Shaping a minibinder against an ECF sigma factor

A site that mixes greasy helical surfaces with clusters of acidic side chains poses two problems at once: a binder must cover the hydrophobic patches, and it must offer partners to the charges it shields from water. Here that site belonged to an ECF-subfamily RNA polymerase sigma-70 factor from Cyclobacteriaceae, and a 64-residue minibinder met it mainly through two helices. All structures were modelled, so every effect on binding is a prediction rather than a measurement.

Target sequence: MDQHIKNLVCSLKQGDKGAFDGIYELFHKKIFLFCRKYGLAESDAEEITQEVFVKLWLSRTMLDSEKNLNSYIYKISKNIIIDEFKKKIKLRATQEYQMSLIVPCNNVQEDMDYKDLKNMLDETLLDLPERRREVFELSRIKGLSHKEISDELGISTKTVENHLNLALHTFRDALQKTNVLSIVLALILLFN

Starting binder: MKKVRPTEEELEGFSTFEKVMLRYIARLINEELAATGLSEAEKQRIGRMRVRHILLLARIFFPR

Co-folded model of the target and the binder:
């Protein structure tokens, strides 16, 4: 198991989200109980446990697979718990994003409810060139991998990747002047 | 303020990684709303809307 954990750490450093899932499964209950031991309410302990793993992900390139992951995760946990008691949430929230995540409350006609956003995304999808839309739908709606799409359409995996990148660029452009752009940037930051 | 979170039903089908990140973005939204002078009703309405936005956009921008 020490070698398994070392392998997970090495993979995590490479950005492997499956390695993240493996580490989460090994540690999340322990971290939750650690938070509860410090007197945090159940809902706060749940949230802080999630934040521990976000911090681990964001700092993944600094991990050392030869050092004890246990000690490192508990160090992150302790620091976050201390910050919770000090109420420094504002500093943590703003350092990763330069834009507000909430909608301005005024008479701006561009404020979008869920239906408006969904309609705009559906229209953006329809505006894609036909082959690009087909690749995107196979990826996002049918859940096919790049290789599966490549095999189905008879195009290279590089071509699949290029279509997806260009499709996402079109979606980002469509969203650029909307009240959801900050959410898109947060998703890109955390998922990459 | 009562925190607005993705429900387990709304998170169904996302990976562990994705659920952790989506919950974290939702927490950031709650923290930002708590810092405003908005009414609780407005905070709840905006928070629910932004959680729905997060879930929809995640389906678009990231593969399953």
């Amino acid at each position: 198991m020490d070698q398994h954990i070392k392998n997970l750490v090495c993979s995590l450093k490479q950005g492997d989200k499956g390695a993240f899932d493996g580490i989460y499964e090994l540690f999340h209950k322990k971290i939750f109980l650690f938070c509860r031991k410090y007197g945090l309410a159940e809902s706060d302990a749940e949230e802080i446990t999630q934040e521990v793993f976000v911090k681990l992900w964001l700092s993944r390139t600094m991990l050392d697979s030869e050092k004890n992951l246990n000690s490192y995760i508990y160090k992150i946990s302790k620091n976050i718990i201390i910050d919770e008691f000090k109420k420094k949430i504002k500093l943590r929230a703003t350092q990763e994003y330069q834009m507000s995540l909430i909608v301005p409350c005024n008479n701006v006609q561009e404020d979008m409810d869920y239906k408006d956003l969904k309609n705009m995304l559906d229209e953006t999808l329809l505006d894609l060139p036909e082959r690009r839309r087909e690749v995107f739908e196979l990826s996002r709606i049918k859940g096919l991998s790049h290789k599966e799409i490549s095999d189905e359409l008879g195009i290279s995996t590089k071509t699949v990747e290029n279509h997806l990148n260009l499709a996402l660029h079109t979606f980002r452009d469509a969203l650029q002047k909307t009240n959801v752009l900050s959410i898109v940037l947060a998703l890109i930051l955390l998922f990459n | 303020m009562k925190k607005v979170r993705p429900t387990e039903e709304e998170l169904e089908g996302f990976s562990t990684f994705e659920k952790v990140m989506l919950r974290y973005i939702a927490r950031l939204i709650n923290e930002e709303l708590a810092a405003t002078g908005l009414s609780e009703a407005e905070k709840q309405r905006i928070g629910r809307m932004r959680v729905r936005h997060i879930l929809l956009l995640a389906r678009i921008f990231f593969p399953r």

Each round mutated the parent, meaning the best binder so far, and was judged against it.

Round 1 combined Thr16Ile, Met49Arg and His53Asn, and the predicted call was better. In the binder's first helix, Ile16 kept its contacts with target Asp21 and Tyr24 and added Glu25. In the second, Met49 had only grazed a target loop, whereas Arg49 lay along it, forming a salt bridge with Asp111 and a hydrogen bond to the Val108 backbone. Binder Asn53 kept the hydrogen bond to the backbone of target Met112 but lost Val180. A cation plausibly suited this acidic loop, although no mutation was tested alone. All three were carried forward.

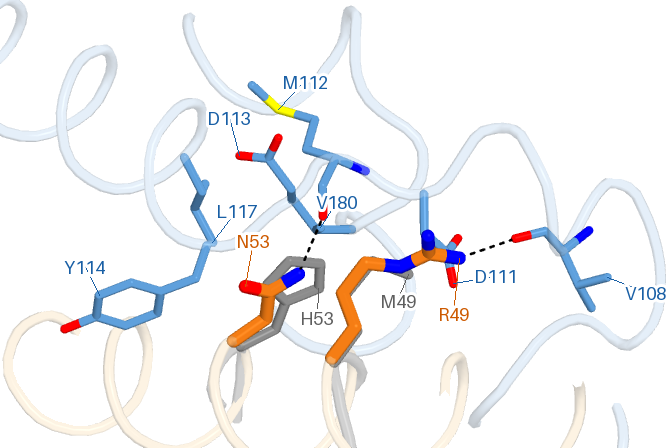
His53Asn and Met49Arg near target Val108, Asp111, Met112 and Leu117, with old side chains gray, new ones orange and target residues blue. Here and below, any dashes link polar atoms that lie close in one sampled model; the text counts only contacts that most of the models share.

In round 2, the complex bearing Lys3Leu was predicted to be looser than the parent's. Lys3, in the binder's opening loop, had formed salt bridges with target Asp44 and Glu47. Leucine, which cannot pair with a carboxylate, merely brushed Glu47. The lost charge was the likely cost, and the lysine stayed.

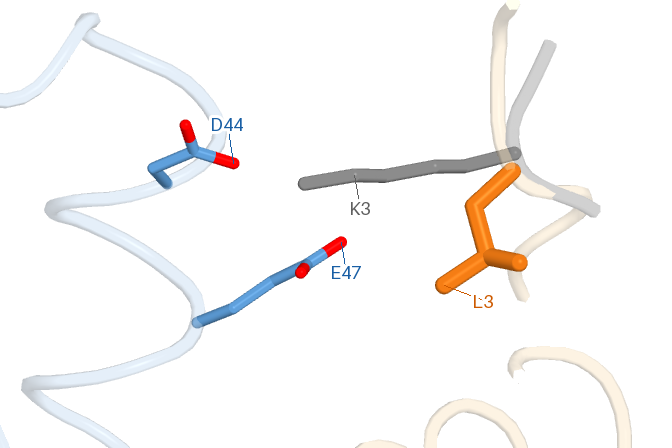
Lys3Leu beside target Asp44 and Glu47.

Val20Thr, in round 3, produced looser predicted binding than the parent. Valine in the first helix had rested against target Phe20, Tyr24 and Gln50. Threonine gained a hydrogen bond to Gln50 but lost Tyr24. The two side chains are similar in shape, so the new bond probably failed to repay the cost of placing a hydroxyl against aromatic rings. Valine was retained.

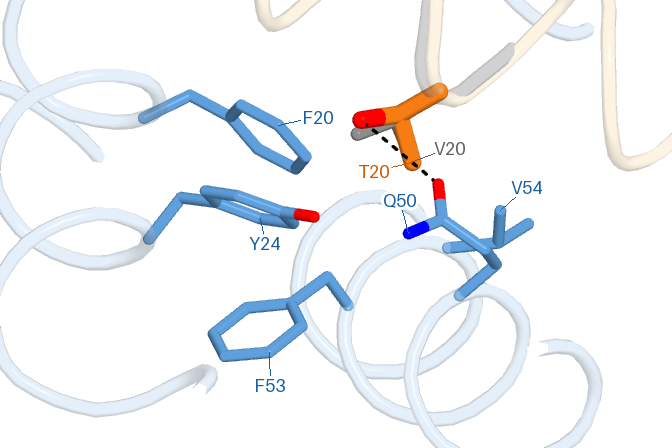
Val20Thr among target Phe20, Tyr24 and Gln50.

Round 4 paired Lys3Tyr with Met21Leu, and the variant's modelled affinity was lower than the parent's. Binder Tyr3 still touched target Glu47 but made neither salt bridge. In the first helix, Met21 had reached target Phe20, Val54, Trp57 and Leu190, while the branched leucine met only Leu190 and Phe191. Either loss could have been responsible, and neither mutation was kept.

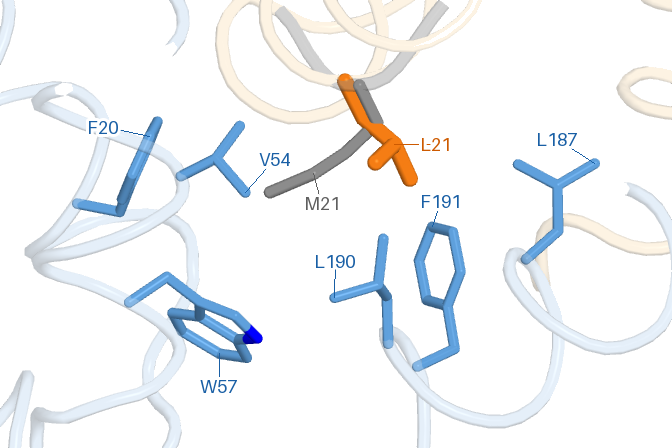
Met21Leu with target Phe20, Val54, Trp57, Leu190 and Phe191.

Round 5 assessed Lys3Gly, and the binder was predicted to underperform the parent. Glycine gave up the bridges to target Asp44 and Glu47 and made no lasting contact, so it was discarded. Removing the side chain had now hurt, as had making it hydrophobic, which pointed to the positive charge as the useful feature.

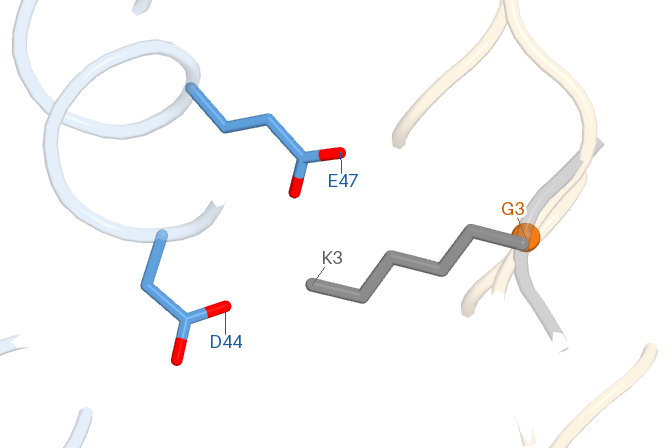
Lys3Gly beside target Asp44 and Glu47.

Round 6 introduced Ile54Ala, giving a binder expected to hold more tightly than the parent. Isoleucine in the second helix had leaned on target Ile183, whereas alanine only skimmed Ile183 and Leu187. Elsewhere, binder Tyr24 gained contact with target Leu190. A smaller residue may have let the helices settle together, though the contacts alone did not explain the gain. Ala54 joined the parent.

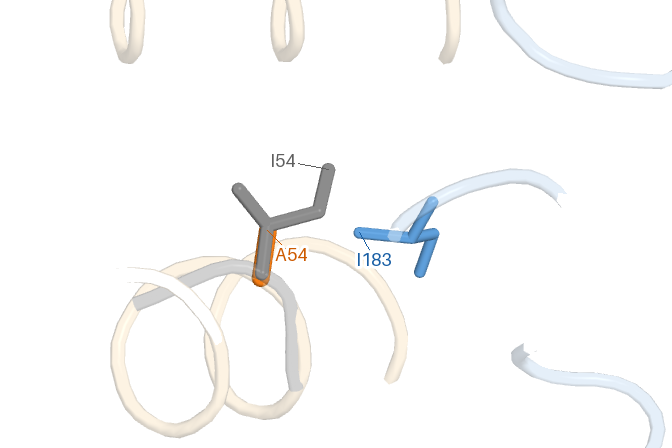
Ile54Ala next to target Ile183.

For Phe17Trp, Glu32Arg and Phe62Tyr in round 7, the prediction was no real difference. In the first helix, Trp17 preserved phenylalanine's contacts with target Lys17, Phe20, Asp21, Trp57 and Phe191 and added Leu190. Binder Glu32 had lacked a stable partner, and arginine scarcely reached target Cys105. In the binder's tail, Tyr62 kept target Phe191 but lost Leu187 and a backbone hydrogen bond to Arg140. Gains and losses may have cancelled, and the parent stood.

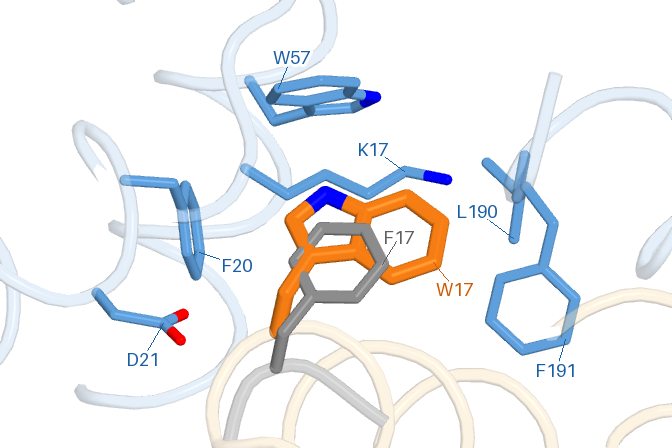
Phe17Trp among target Lys17, Phe20, Trp57, Leu190 and Phe191.

With Phe17Pro, Glu32Asp and Arg49Pro in round 8, the complex was predicted to be far looser than the parent's. Binder Pro17 lost target Trp57 and the backbone hydrogen bond to Asp21, while binder Pro49 let go of target Asp111. Position 32 remained unengaged, and the whole binder shifted. Proline lacks an amide hydrogen, so placing one in each helix plausibly disturbed the backbone as well as the contacts. The set was dropped.

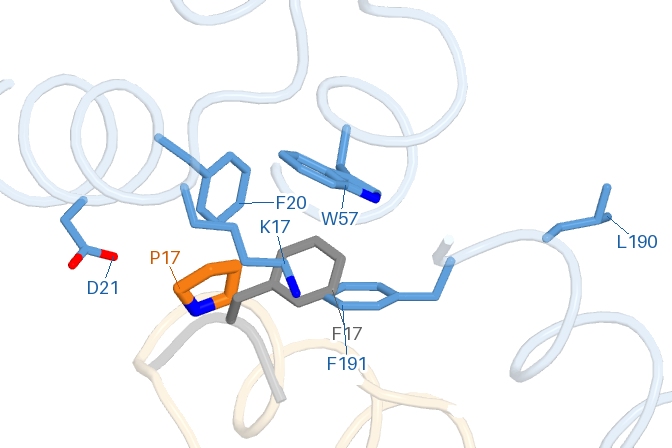
Phe17Pro with target Phe20, Asp21, Trp57 and Phe191.

Arg50Leu with Phe62Tyr, in round 9, produced far looser computed binding than the parent. Arg50 in the second helix had formed a salt bridge with target Asp111, but leucine found no lasting partner. Binder Tyr62 again lost target Leu187 and Arg140. Because that tyrosine had been tolerated in round 7, the missing arginine was the likelier cause, although it was not isolated. Neither mutation advanced.

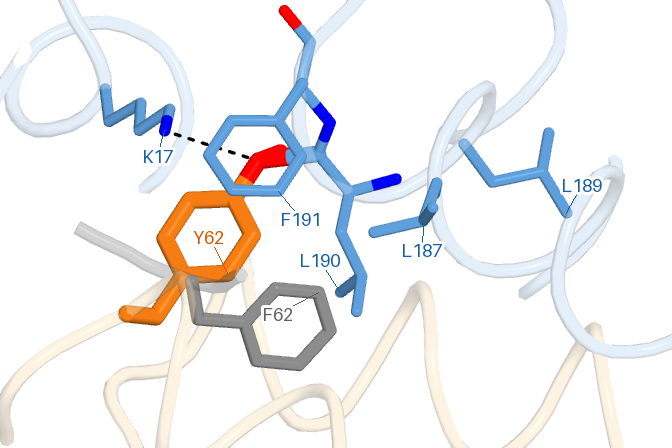
Phe62Tyr near target Leu187 and Phe191.

Round 10 brought Leu38Phe and Arg52Lys, and affinity appeared lower than the parent's in the model. Leu38, in the loop between the binder's helices, had touched target Val108, and the bulkier phenylalanine did not hold that contact. In the second helix, Lys52 lay against target Tyr114 as arginine had. Binder Leu57 also lost target Leu121. Poorer hydrophobic fit was a plausible cause, and the parent was unchanged.

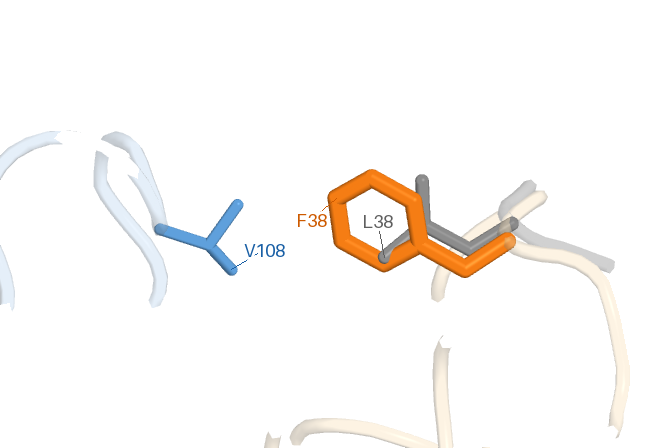
Leu38Phe beside target Val108.

Round 11 assessed Ile60Met and Phe62Leu, and the binder was predicted to outperform the parent. Near the end of the second helix, Met60 occupied the same patch as isoleucine, made of target Leu121, Phe136 and Phe171. Binder Leu62 kept target Phe191 but released Leu187. Both positions lost their backbone hydrogen bonds to target Arg140, while binder Phe61 gained one. Flexible methionine may have fitted the patch more comfortably, but the contacts offered no clear explanation. Both mutations were carried forward.

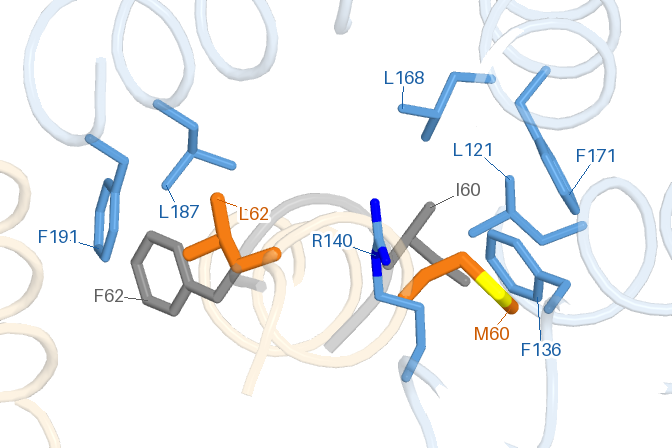
Ile60Met and Phe62Leu with target Leu121, Phe136, Arg140, Phe171 and Phe191.

Round 12 introduced Met21Val and Arg64Gln, giving a binder expected to hold more loosely than the parent. The short Val21 lost target Phe20, Val54, Trp57 and Phe191, touching only Leu189 and Leu190. At the binder's C-terminus, Arg64 had rested on target Gly143, which glutamine hardly reached. As in round 4, a branched residue seemed unable to match methionine's span. Both mutations were set aside.

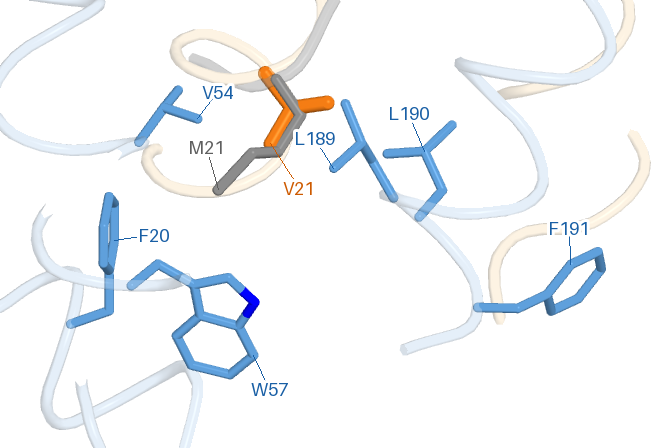
Met21Val with target Phe20, Val54, Trp57, Leu189 and Leu190.

For Met21Leu, Arg52Glu and Ala54Ile in round 13, the predicted call was far worse. Binder Leu21 exchanged all of methionine's partners for target Leu189. Binder Glu52 nearly lost target Tyr114, the restored Ile54 made no stable contact, and the binder moved on the target. The result agreed with earlier hints favoring methionine at 21 and a small residue at 54, but the blame could not be divided. The parent remained.

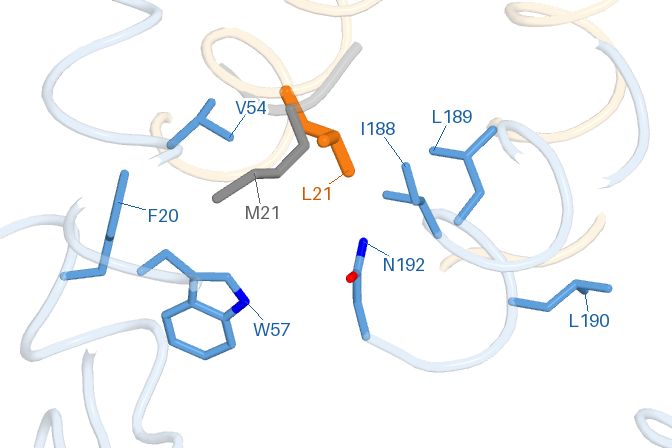
Met21Leu with target Phe20, Val54, Trp57, Leu189 and Leu190.

In round 14, the complex bearing Leu28Gln, Met60Val and Phe61Leu was predicted to be about as tight as the parent's. Gln28 in the first helix lost leucine's contact with target Ile102. Binder Val60 kept target Leu121 and Phe171, lost Phe136, and took over the backbone hydrogen bond to Arg140 from position 61. Binder Leu61 kept target Phe171 and traded Leu168 and Leu175 for Val184. This patch seemed to accept several hydrophobic combinations, but the mutations were not adopted.

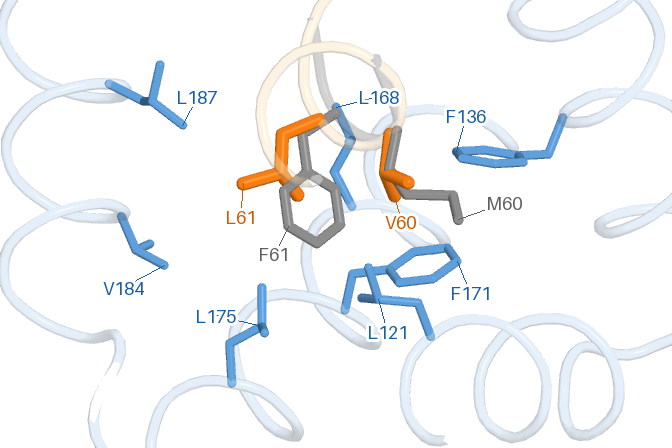
Phe61Leu and Met60Val among target Leu121, Phe136, Leu168, Phe171 and Val184.

Ile46Lys, Arg49Tyr and Arg50Val, in round 15, produced looser predicted binding than the parent. All lay in the second helix. Lys46 formed a salt bridge with target Asp111, where isoleucine had made no lasting contact. Binder Tyr49 followed the target loop as arginine had, but bonded to the backbone of Met112 and Asp113 instead of Asp111. Binder Val50 swapped the bridge to target Asp111 for contacts with Ile102 and Ile183. One lysine and extra packing apparently could not replace two arginines beside this acidic loop, and the parent was kept.

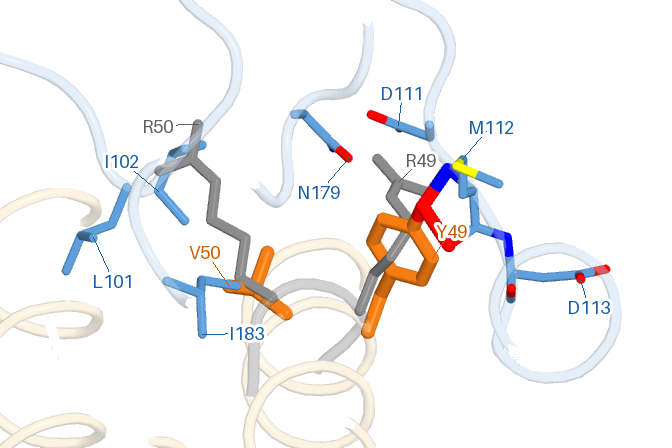
Arg49Tyr and Arg50Val near target Ile102, Asp111, Met112, Asp113 and Ile183.

The best design overall came from round 11 and carried Thr16Ile, Met49Arg, His53Asn, Ile54Ala, Ile60Met and Phe62Leu. It was predicted to bind far better than the starting binder, with a confidently modelled interface.

Final binder: MKKVRPTEEELEGFSIFEKVMLRYIARLINEELAATGLSEAEKQRIGRRRVRNALLLARMFLPR

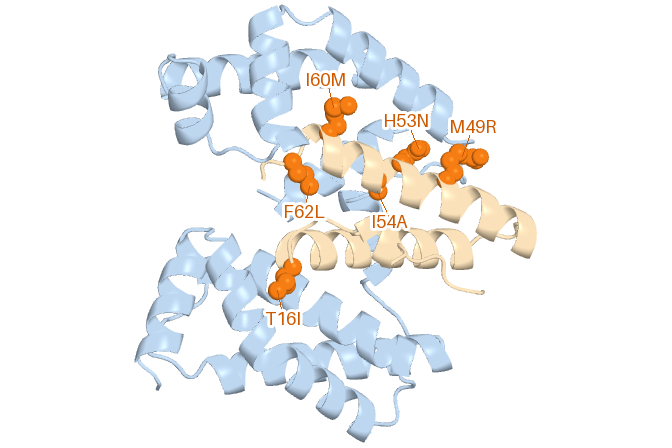
The final complex, with the target pale blue, the binder pale orange and side chains that differ from the start as orange spheres.

The predictions favored a binder that met the target's acidic patches with positive charge: Lys3 facing target Asp44 and Glu47, and probably Arg49 and Arg50 facing the loop around target Asp111. Against the target's Phe20, Tyr24 and Trp57 surface, they favored an aromatic residue at binder position 17, nonpolar valine at 20 and long, flexible methionine at 21. On the second helix, they favored a small residue at 54 and hydrophobic side chains at 60 and 61 against target Phe171, supported by binder Leu56 and Leu57, which were never varied. They argued against neutralizing position 3 or putting a hydroxyl at 20. Less directly, since these mutations came in combinations, they also argued against branched residues at 21, an aromatic ring at 38, loss of the arginine at 50, and proline in either helix.